User: An arginine ringed by binder side chains stands out at this site on a bacterial Cu(I)-responsive transcriptional regulator. How does the 77-residue minibinder sit against it?

Target: MNIGEASKQSGVSERMIRHYEKIGLIPAPPRRGAGYRDYGESDLHRLRFIANARDLGFPIEEIRTLLGLWADTGRSSADVKRVALARAEELQRKAEALTTLRETLVDLAERCHGDERPDCPIIAELSLDRKC

Starting binder: SRLARAMRRFVRRVGRVSPRLRRLAQRYMRRMARARKSEYFQIVMEMDAMVQRNGLDKDPAVNAALDAVVEAVEAAL

Predicted structure:
């Protein structure tokens, strides 16, 4: 199928299909007829895999690792699980940091009188040397 | 530079949709300006996903602007 059909069936934009080919995330497809790229079912599966991993928040280099594992017929499920759990753990740490930041701001706001007076715990906290 | 111009064009086109999307596009522009060349593909992938999630993937002006960003990134590499 041509790039337009591959894009429609995979949900990956044509620009990103060309980009993924250029950076080696997918192989260059064979040329057919008048020299057009001919995408097959395996290419569609790769593109859908990339789109799903992107939507789950994997950065490009982790997507590359997952594609390598997926293509490896000798792969173990433990290798794939390890990559996924490492990413989930990183996301958990970020979520906890954001939750802590939100709670800190709420606490500062609750201690602020919220009127015309100039003294404010929010400003005091922000004026500390390189502290949040 | 060609990339900086392409990013400003992207901010203009996306920004016509809403102030929130303008601010998001501006954050991508600042990220790109500070990025190493090795980070360009990651940022482009995120920009393309943002365009799709916000229903802008069929807007000809947004598509043309995003294509210009991608072309500028490819030329810089």
């Amino acid at each position: 199928m041509n790039i337009g059909e591959a894009s429609k069936q995979s949900g990956v934009s044509e620009r990103m299909i060309r980009h993924y080919e250029k950076i080696g995330l997918i192989p260059a497809p064979p040329r057919r007829g008048a020299g057009y790229r001919d995408y097959g079912e395996s290419d569609l599966h790769r593109l859908r895999f990339i789109a799903n991993a992107r939507d789950l928040g994997f950065p490009i280099e982790e997507i590359r690792t997952l594609l390598g594992l997926w293509a490896d017929t000798g792969r173990s499920s433990a290798d794939v699980k390890r990559v996924a759990l490492a990413r989930a753990e990183e996301l958990q740490r970020k979520a906890e940091a954001l939750t802590t930041l939100r709670e800190t701001l709420v606490d500062l706001a609750e201690r602020c009188h919220g009127d015309e007076r100039p003294d404010c715990p929010i400003i005091a906290e922000l004026s500390l040397d390189r502290k949040c | 530079s060609r990339l900086a111009r392409a990013m400003r064009r992207f901010v203009r086109r996306v920004g016509r949709v809403s102030p929130r999307l303008r601010r998001l596009a501006q954050r991508y522009m600042r990220r790109m300006a500070r990025a190493r060349k090795s980070e360009y593909f990651q940022i482009v992938m995120e920009m393309d996903a943002m365009v799709q999630r916000n229903g802008l993937d069929k807007d000809p002006a947004v598509n043309a602007a995003l294509d210009a960003v991608v072309e500028a990134v490819e030329a810089a590499l």

Model: That arginine, target Arg15, meets binder Asp48, Asn63, Leu66 and Asp67. The binder's third and fourth helices form the interface. All structures and binding effects here are computed, not measured. Each design is compared with the baseline, the best design so far.

User: Binder Glu74 hydrogen-bonds to target His19, forms a salt bridge with Lys22 and rests against both. What does E74D do to binding?

Model: Predicted binding becomes weaker. No reliable pose emerges, but the shorter acid may reach those partners less easily in this design.

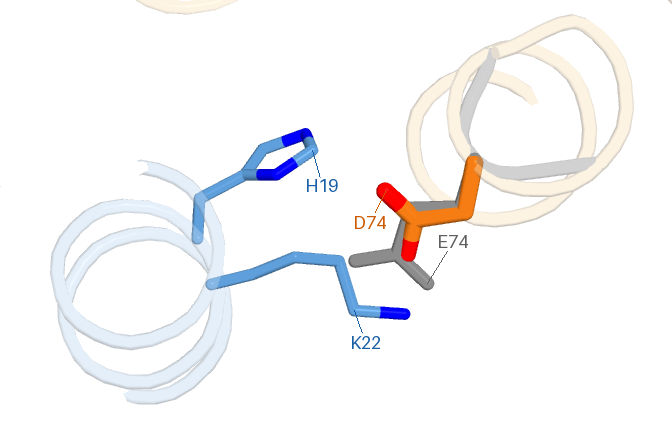
E74D overlaid on the earlier pose, with the old side chain gray, the new one orange, and target His19 and Lys22 blue. Only one of the repeated predictions is pictured each time, with dashes for its possible hydrogen bonds; the text follows the consensus of the predictions, so the two can differ.

User: Binder Gln42 lies against target Pro59 and hydrogen-bonds to the Ile60 backbone. What's the outcome of Q42V?

Model: A large predicted reduction in binding, with the binder's placement uncertain. Valine's side chain cannot make that hydrogen bond, a plausible cause.

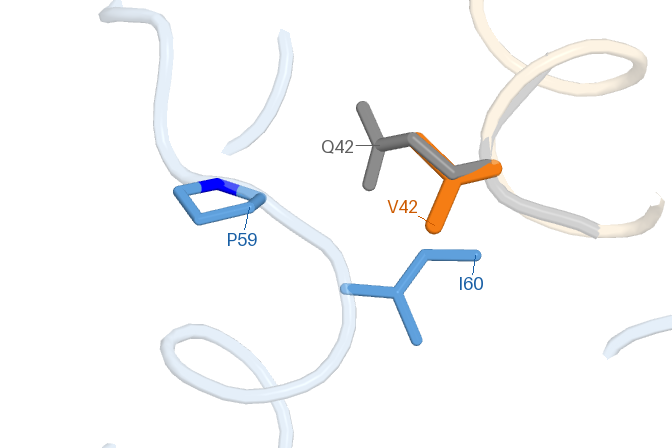
Q42V overlaid on the earlier pose, beside target Pro59 and Ile60.

User: Binder Asp67 forms a salt bridge with target Arg15. Any penalty or bonus from D67W?

Model: A predicted penalty. The new contacts are uncertain, but tryptophan probably suffers for lacking a charge to pair with arginine.

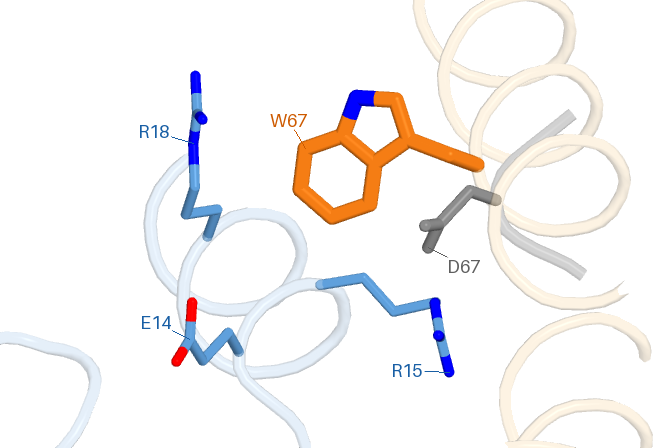
D67W near target Glu14, Arg15 and Arg18.

User: Binder Val44 touches target Met16, while binder Asp67 and Glu74 pair with target Arg15 and Lys22. Would V44L, D67W and E74N together help or hurt the grip?

Model: They would greatly weaken it, in the prediction, leaving no dependable pose. Removing two acids may be responsible, though the mutations' shares cannot be separated.

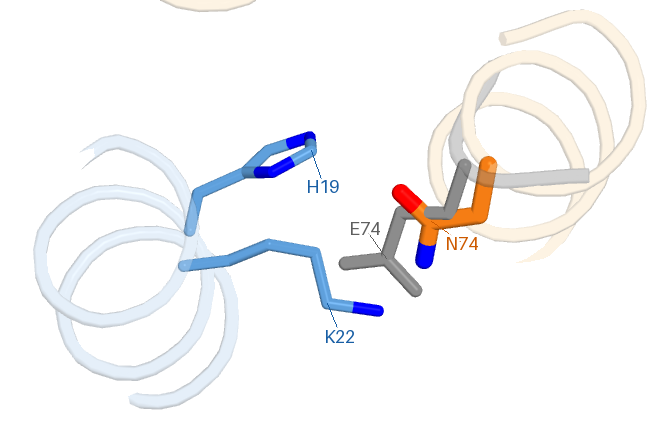
E74N overlaid on the earlier pose, beside target His19 and Lys22.

User: Back at binder Gln42, which meets target Pro59 and the Ile60 backbone, does Q42M push affinity up or down?

Model: Predicted affinity goes far down, and no clear pose is found. Methionine has the length valine lacks, which suggests that glutamine's amide is what matters.

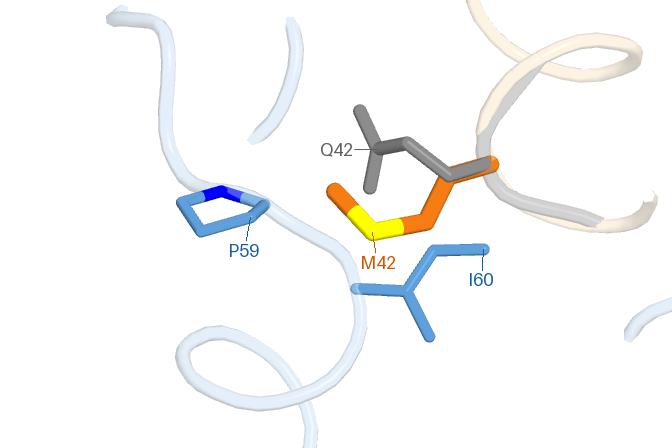
Q42M overlaid on the earlier pose, beside target Pro59 and Ile60.

User: Predict how D67G, replacing the binder acid paired with target Arg15, affects complex formation.

Model: Complex formation is predicted to be disfavoured. Glycine hardly reaches target Arg15, although binder Val70 now touches it. As with tryptophan, the missing salt bridge is the likely cost.

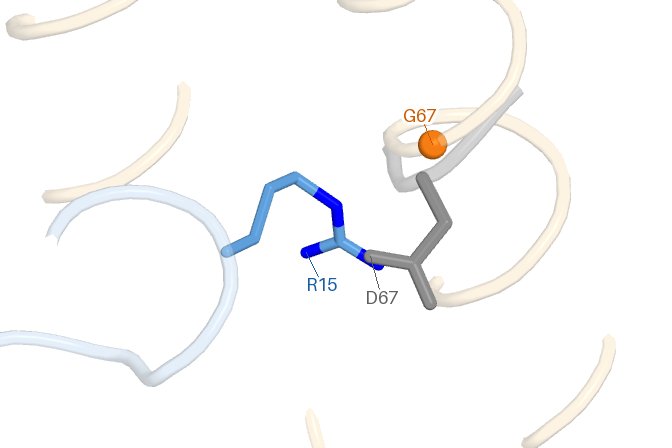
D67G beside target Arg15.

User: What consequence does E74A have, given binder Glu74's bonds to target His19 and Lys22?

Model: Modelled binding becomes weaker. Alanine makes no lasting contact, and binder Met45 and Ala49 lose touch with target Ile63 and Arg54, respectively. Binder Glu71 takes over the salt bridge to target Lys22, apparently without making up the loss.

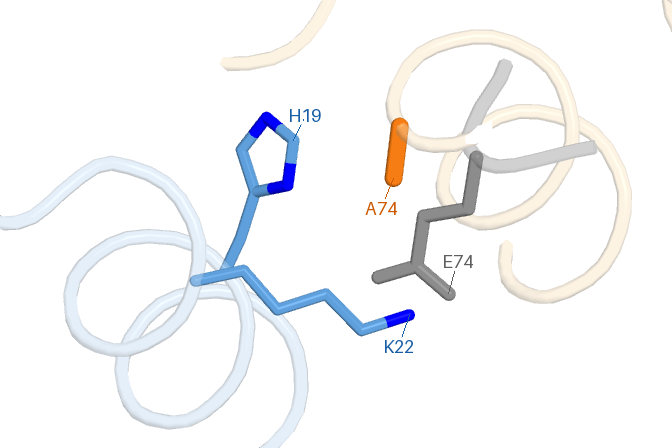
E74A beside target His19 and Lys22.

User: Binder Asp48 hydrogen-bonds to target Ser13, pairs with Arg15 and touches Met16. What's the binding outcome of D48I?

Model: A large computed reduction, with no trustworthy pose. Isoleucine can supply neither polar interaction, which probably explains it.

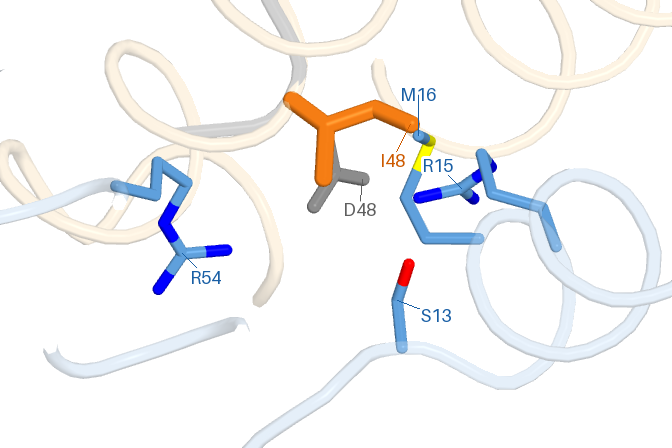
D48I overlaid on the earlier pose, among target Ser13, Arg15, Met16 and Arg54.

User: Binder Ala49 rests against target Arg54. Any penalty or bonus from A49H?

Model: A predicted bonus, making this the baseline. Histidine keeps that contact and also touches and hydrogen-bonds to target Asp55, while binder Asp48 settles against target Arg15. The longer, polar side chain seems to reach a partner alanine cannot.

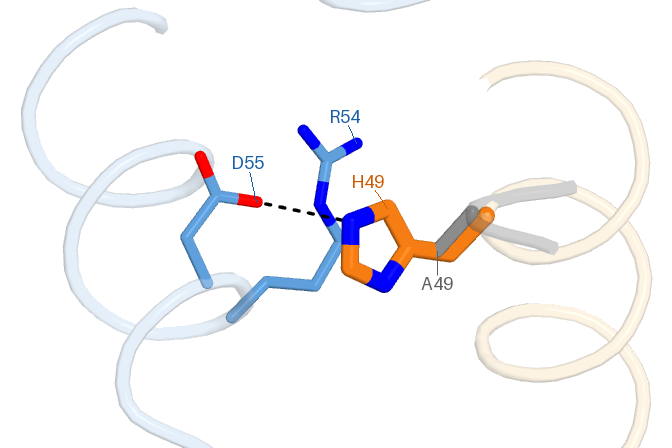
A49H beside target Arg54 and Asp55.

User: Binder Phe41 lies against target His19 and Ile23. Would F41H help or hurt the grip?

Model: It would improve the modelled grip, so it joins A49H in the baseline. Histidine touches target Ile23, Ile60 and Glu61. Binder Gln42, Val44 and Met45 gain packing against target Ile60, His19 and Tyr20, respectively, so the smaller ring may let the helix seat better.

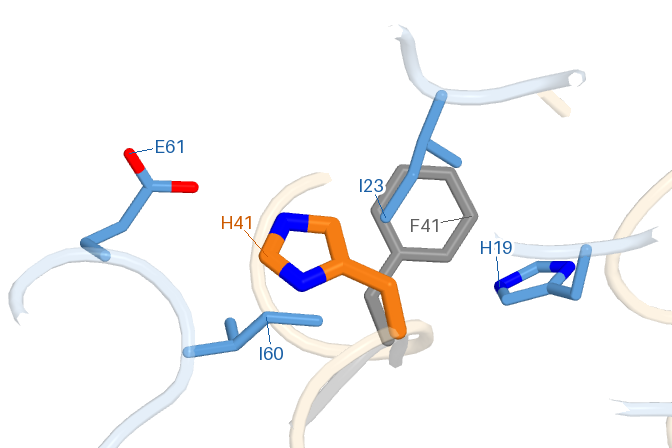
F41H among target His19, Ile23, Ile60 and Glu61.

User: Binder Glu74 still bonds to target His19 and Lys22. On this baseline, does E74D push affinity up or down?

Model: Neither direction, by the prediction, so it is not kept. Aspartate retains the hydrogen bond to target His19 and touches Lys22 without the salt bridge. Perhaps the altered third helix makes the shorter acid tolerable now.

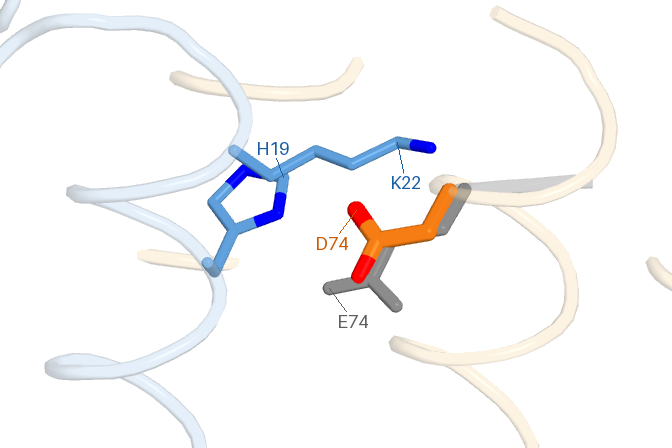
E74D beside target His19 and Lys22.

User: Binder Asn63 hydrogen-bonds to target Arg15. Predict the effect of N63S.

Model: It is predicted to leave complex formation about the same, and the baseline stays. Serine makes both side-chain and backbone hydrogen bonds to that arginine, so either small polar residue seems adequate.

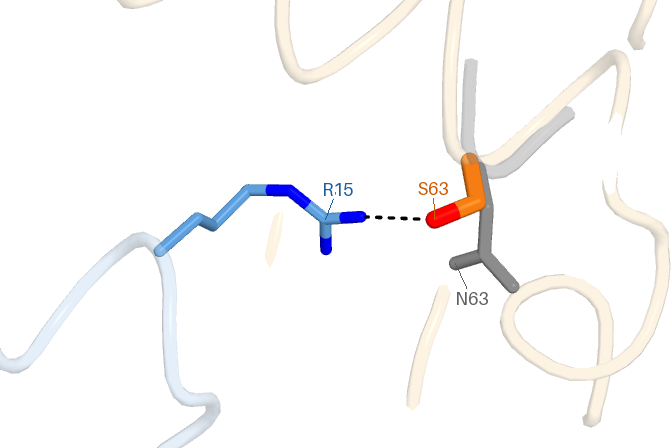
N63S beside target Arg15.

User: Binder His41 touches target Ile23, Ile60 and Glu61; binder Asn63 and Glu74 hold target Arg15, His19 and Lys22. What follows from combining H41S, N63S and E74D?

Model: Predicted binding becomes stronger, and all three enter the baseline. Binder Ser41 hydrogen-bonds to target His19 and touches Ile60, while binder Ser63 and Asp74 behave as they do singly. Binder Gln52 gains a hydrogen bond to target Arg54. The new bonds may help, but H41S is never seen alone, so the credit belongs to the combination.

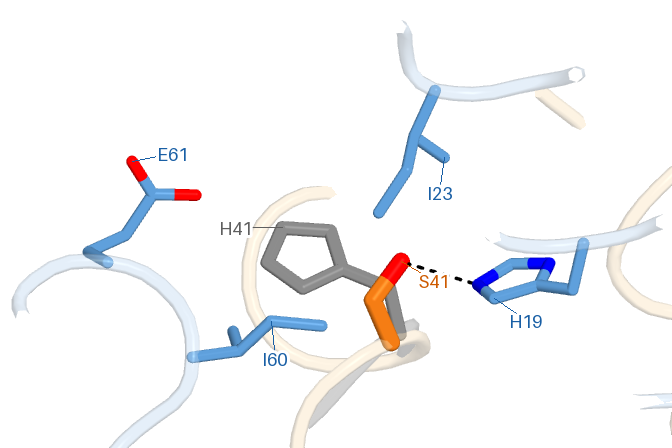
H41S among target His19, Ile23, Ile60 and Glu61.

User: Binder Asp48 still engages target Ser13, Arg15 and Met16. What's the outcome of D48V?

Model: A reduction in predicted binding. Valine keeps only the Met16 contact, and binder Ser63 loses its hydrogen bonds to target Arg15. As with isoleucine, a hydrophobic side chain seems unable to sustain this polar network.

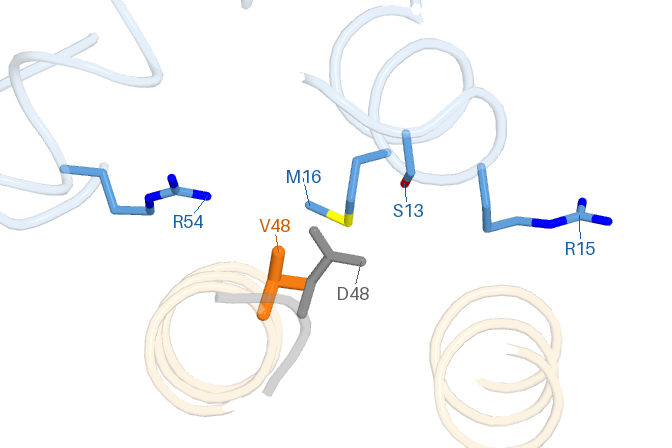
D48V among target Ser13, Arg15, Met16 and Arg54.

User: Binder Asp74 hydrogen-bonds to target His19 and touches Lys22. Any penalty or bonus from D74E?

Model: Neither is predicted, so aspartate stays. Glutamate keeps both contacts and adds packing against target His19, without regaining the salt bridge. Either acid appears to serve in this setting.

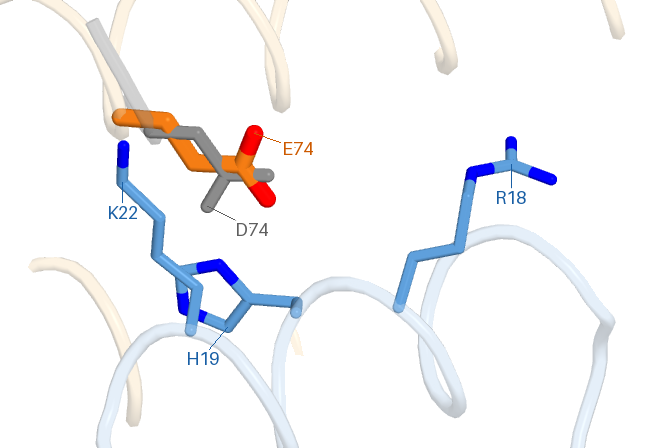
D74E near target Arg18, His19 and Lys22.

User: Binder Leu66 leans on target Arg15. Would L66V help or hurt the grip?

Model: Binding is expected to hold steady, leaving the baseline as it is. Valine still touches the arginine, and binder Asp57 gains a salt bridge to it. Hydrogen bonds lost at binder Gln52 and Ser63 may offset that gain.

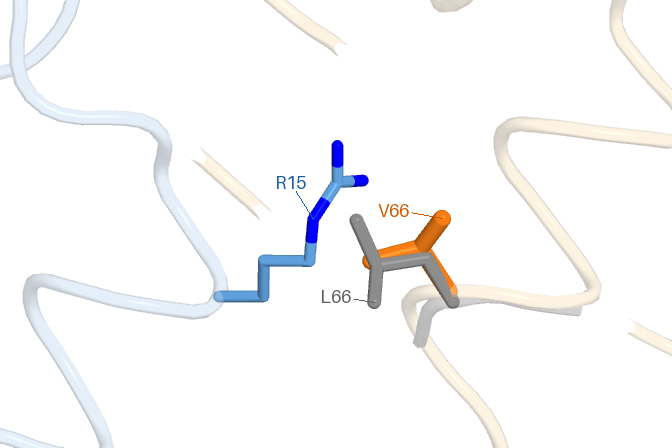
L66V beside target Arg15.

User: Binder Val70 sits against target Arg15 and His19. Does V70L push affinity up or down?

Model: Computed affinity barely moves, so valine stays. Leucine touches the same pair, suggesting room for a larger side chain but little reward.

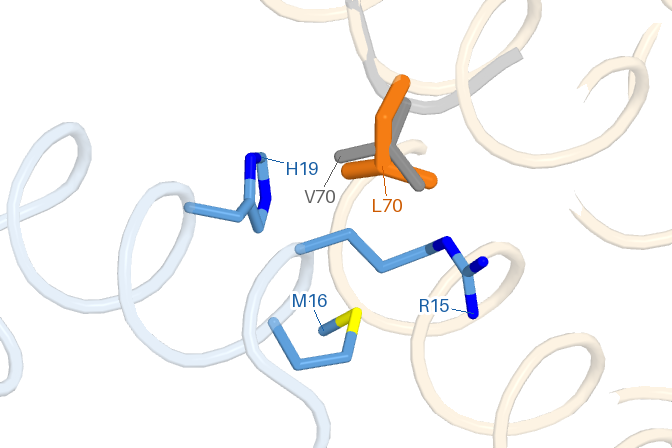
V70L near target Arg15, Met16 and His19.

User: Binder Gln42 meets target Pro59 and Ile60, binder Gln52 bonds to target Arg54 and the Gly11 backbone, and binder Leu66 touches target Arg15. Predict the effect of Q42M, Q52E and L66I together.

Model: Complex formation is predicted to be disfavoured. Binder Met42 and Ile66 preserve the packing, and Glu52 forms a salt bridge with target Arg54. However, the hydrogen bonds to the target backbone at Ile60 and Gly11 disappear. That loss is a plausible cause, though no single mutation can be blamed.

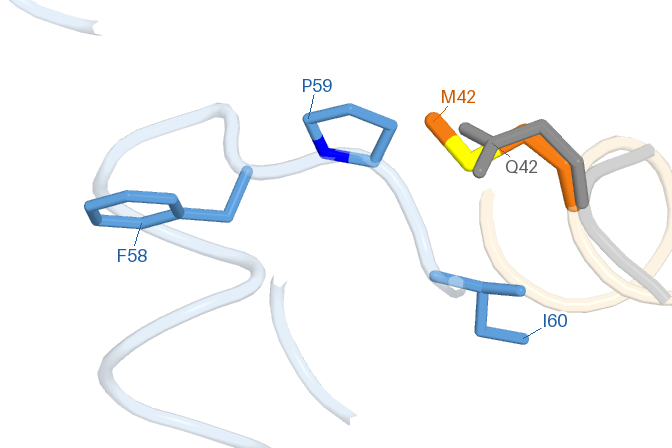
Q42M near target Phe58, Pro59 and Ile60.

User: Which design is best overall?

Model: The one carrying F41S, A49H, N63S and E74D, which is predicted to bind far better than the start, with a confidently modelled interface.

Final binder: SRLARAMRRFVRRVGRVSPRLRRLAQRYMRRMARARKSEYSQIVMEMDHMVQRNGLDKDPAVSAALDAVVEAVDAAL

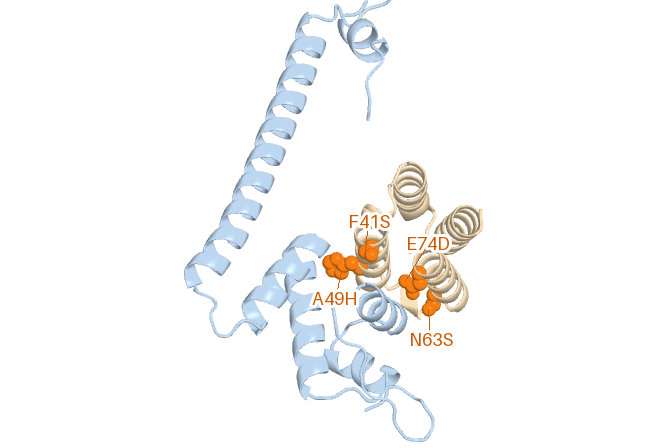
The final complex, with the target pale blue, the binder pale orange and side chains that differ from the start as orange spheres.

User: What does this target want from a binder?

Model: The predictions favor aspartates at binder positions 48 and 67 around target Arg15, and glutamine at 42 to bond with the target Ile60 backbone. Histidine at binder position 49 reaches target Asp55. At binder position 41 they prefer something smaller and more polar than phenylalanine: histidine, or serine in company with Ser63 and Asp74. Binder position 74 suits an acid facing target His19 and Lys22, with aspartate tolerated only in the later designs.

Binder Val44, Met45, Leu66 and Val70 supply hydrophobic packing, and modest size changes at 66 and 70 make little predicted difference. The swaps to avoid are those that trade the polar groups at binder positions 42, 48, 67 or 74 for nonpolar residues.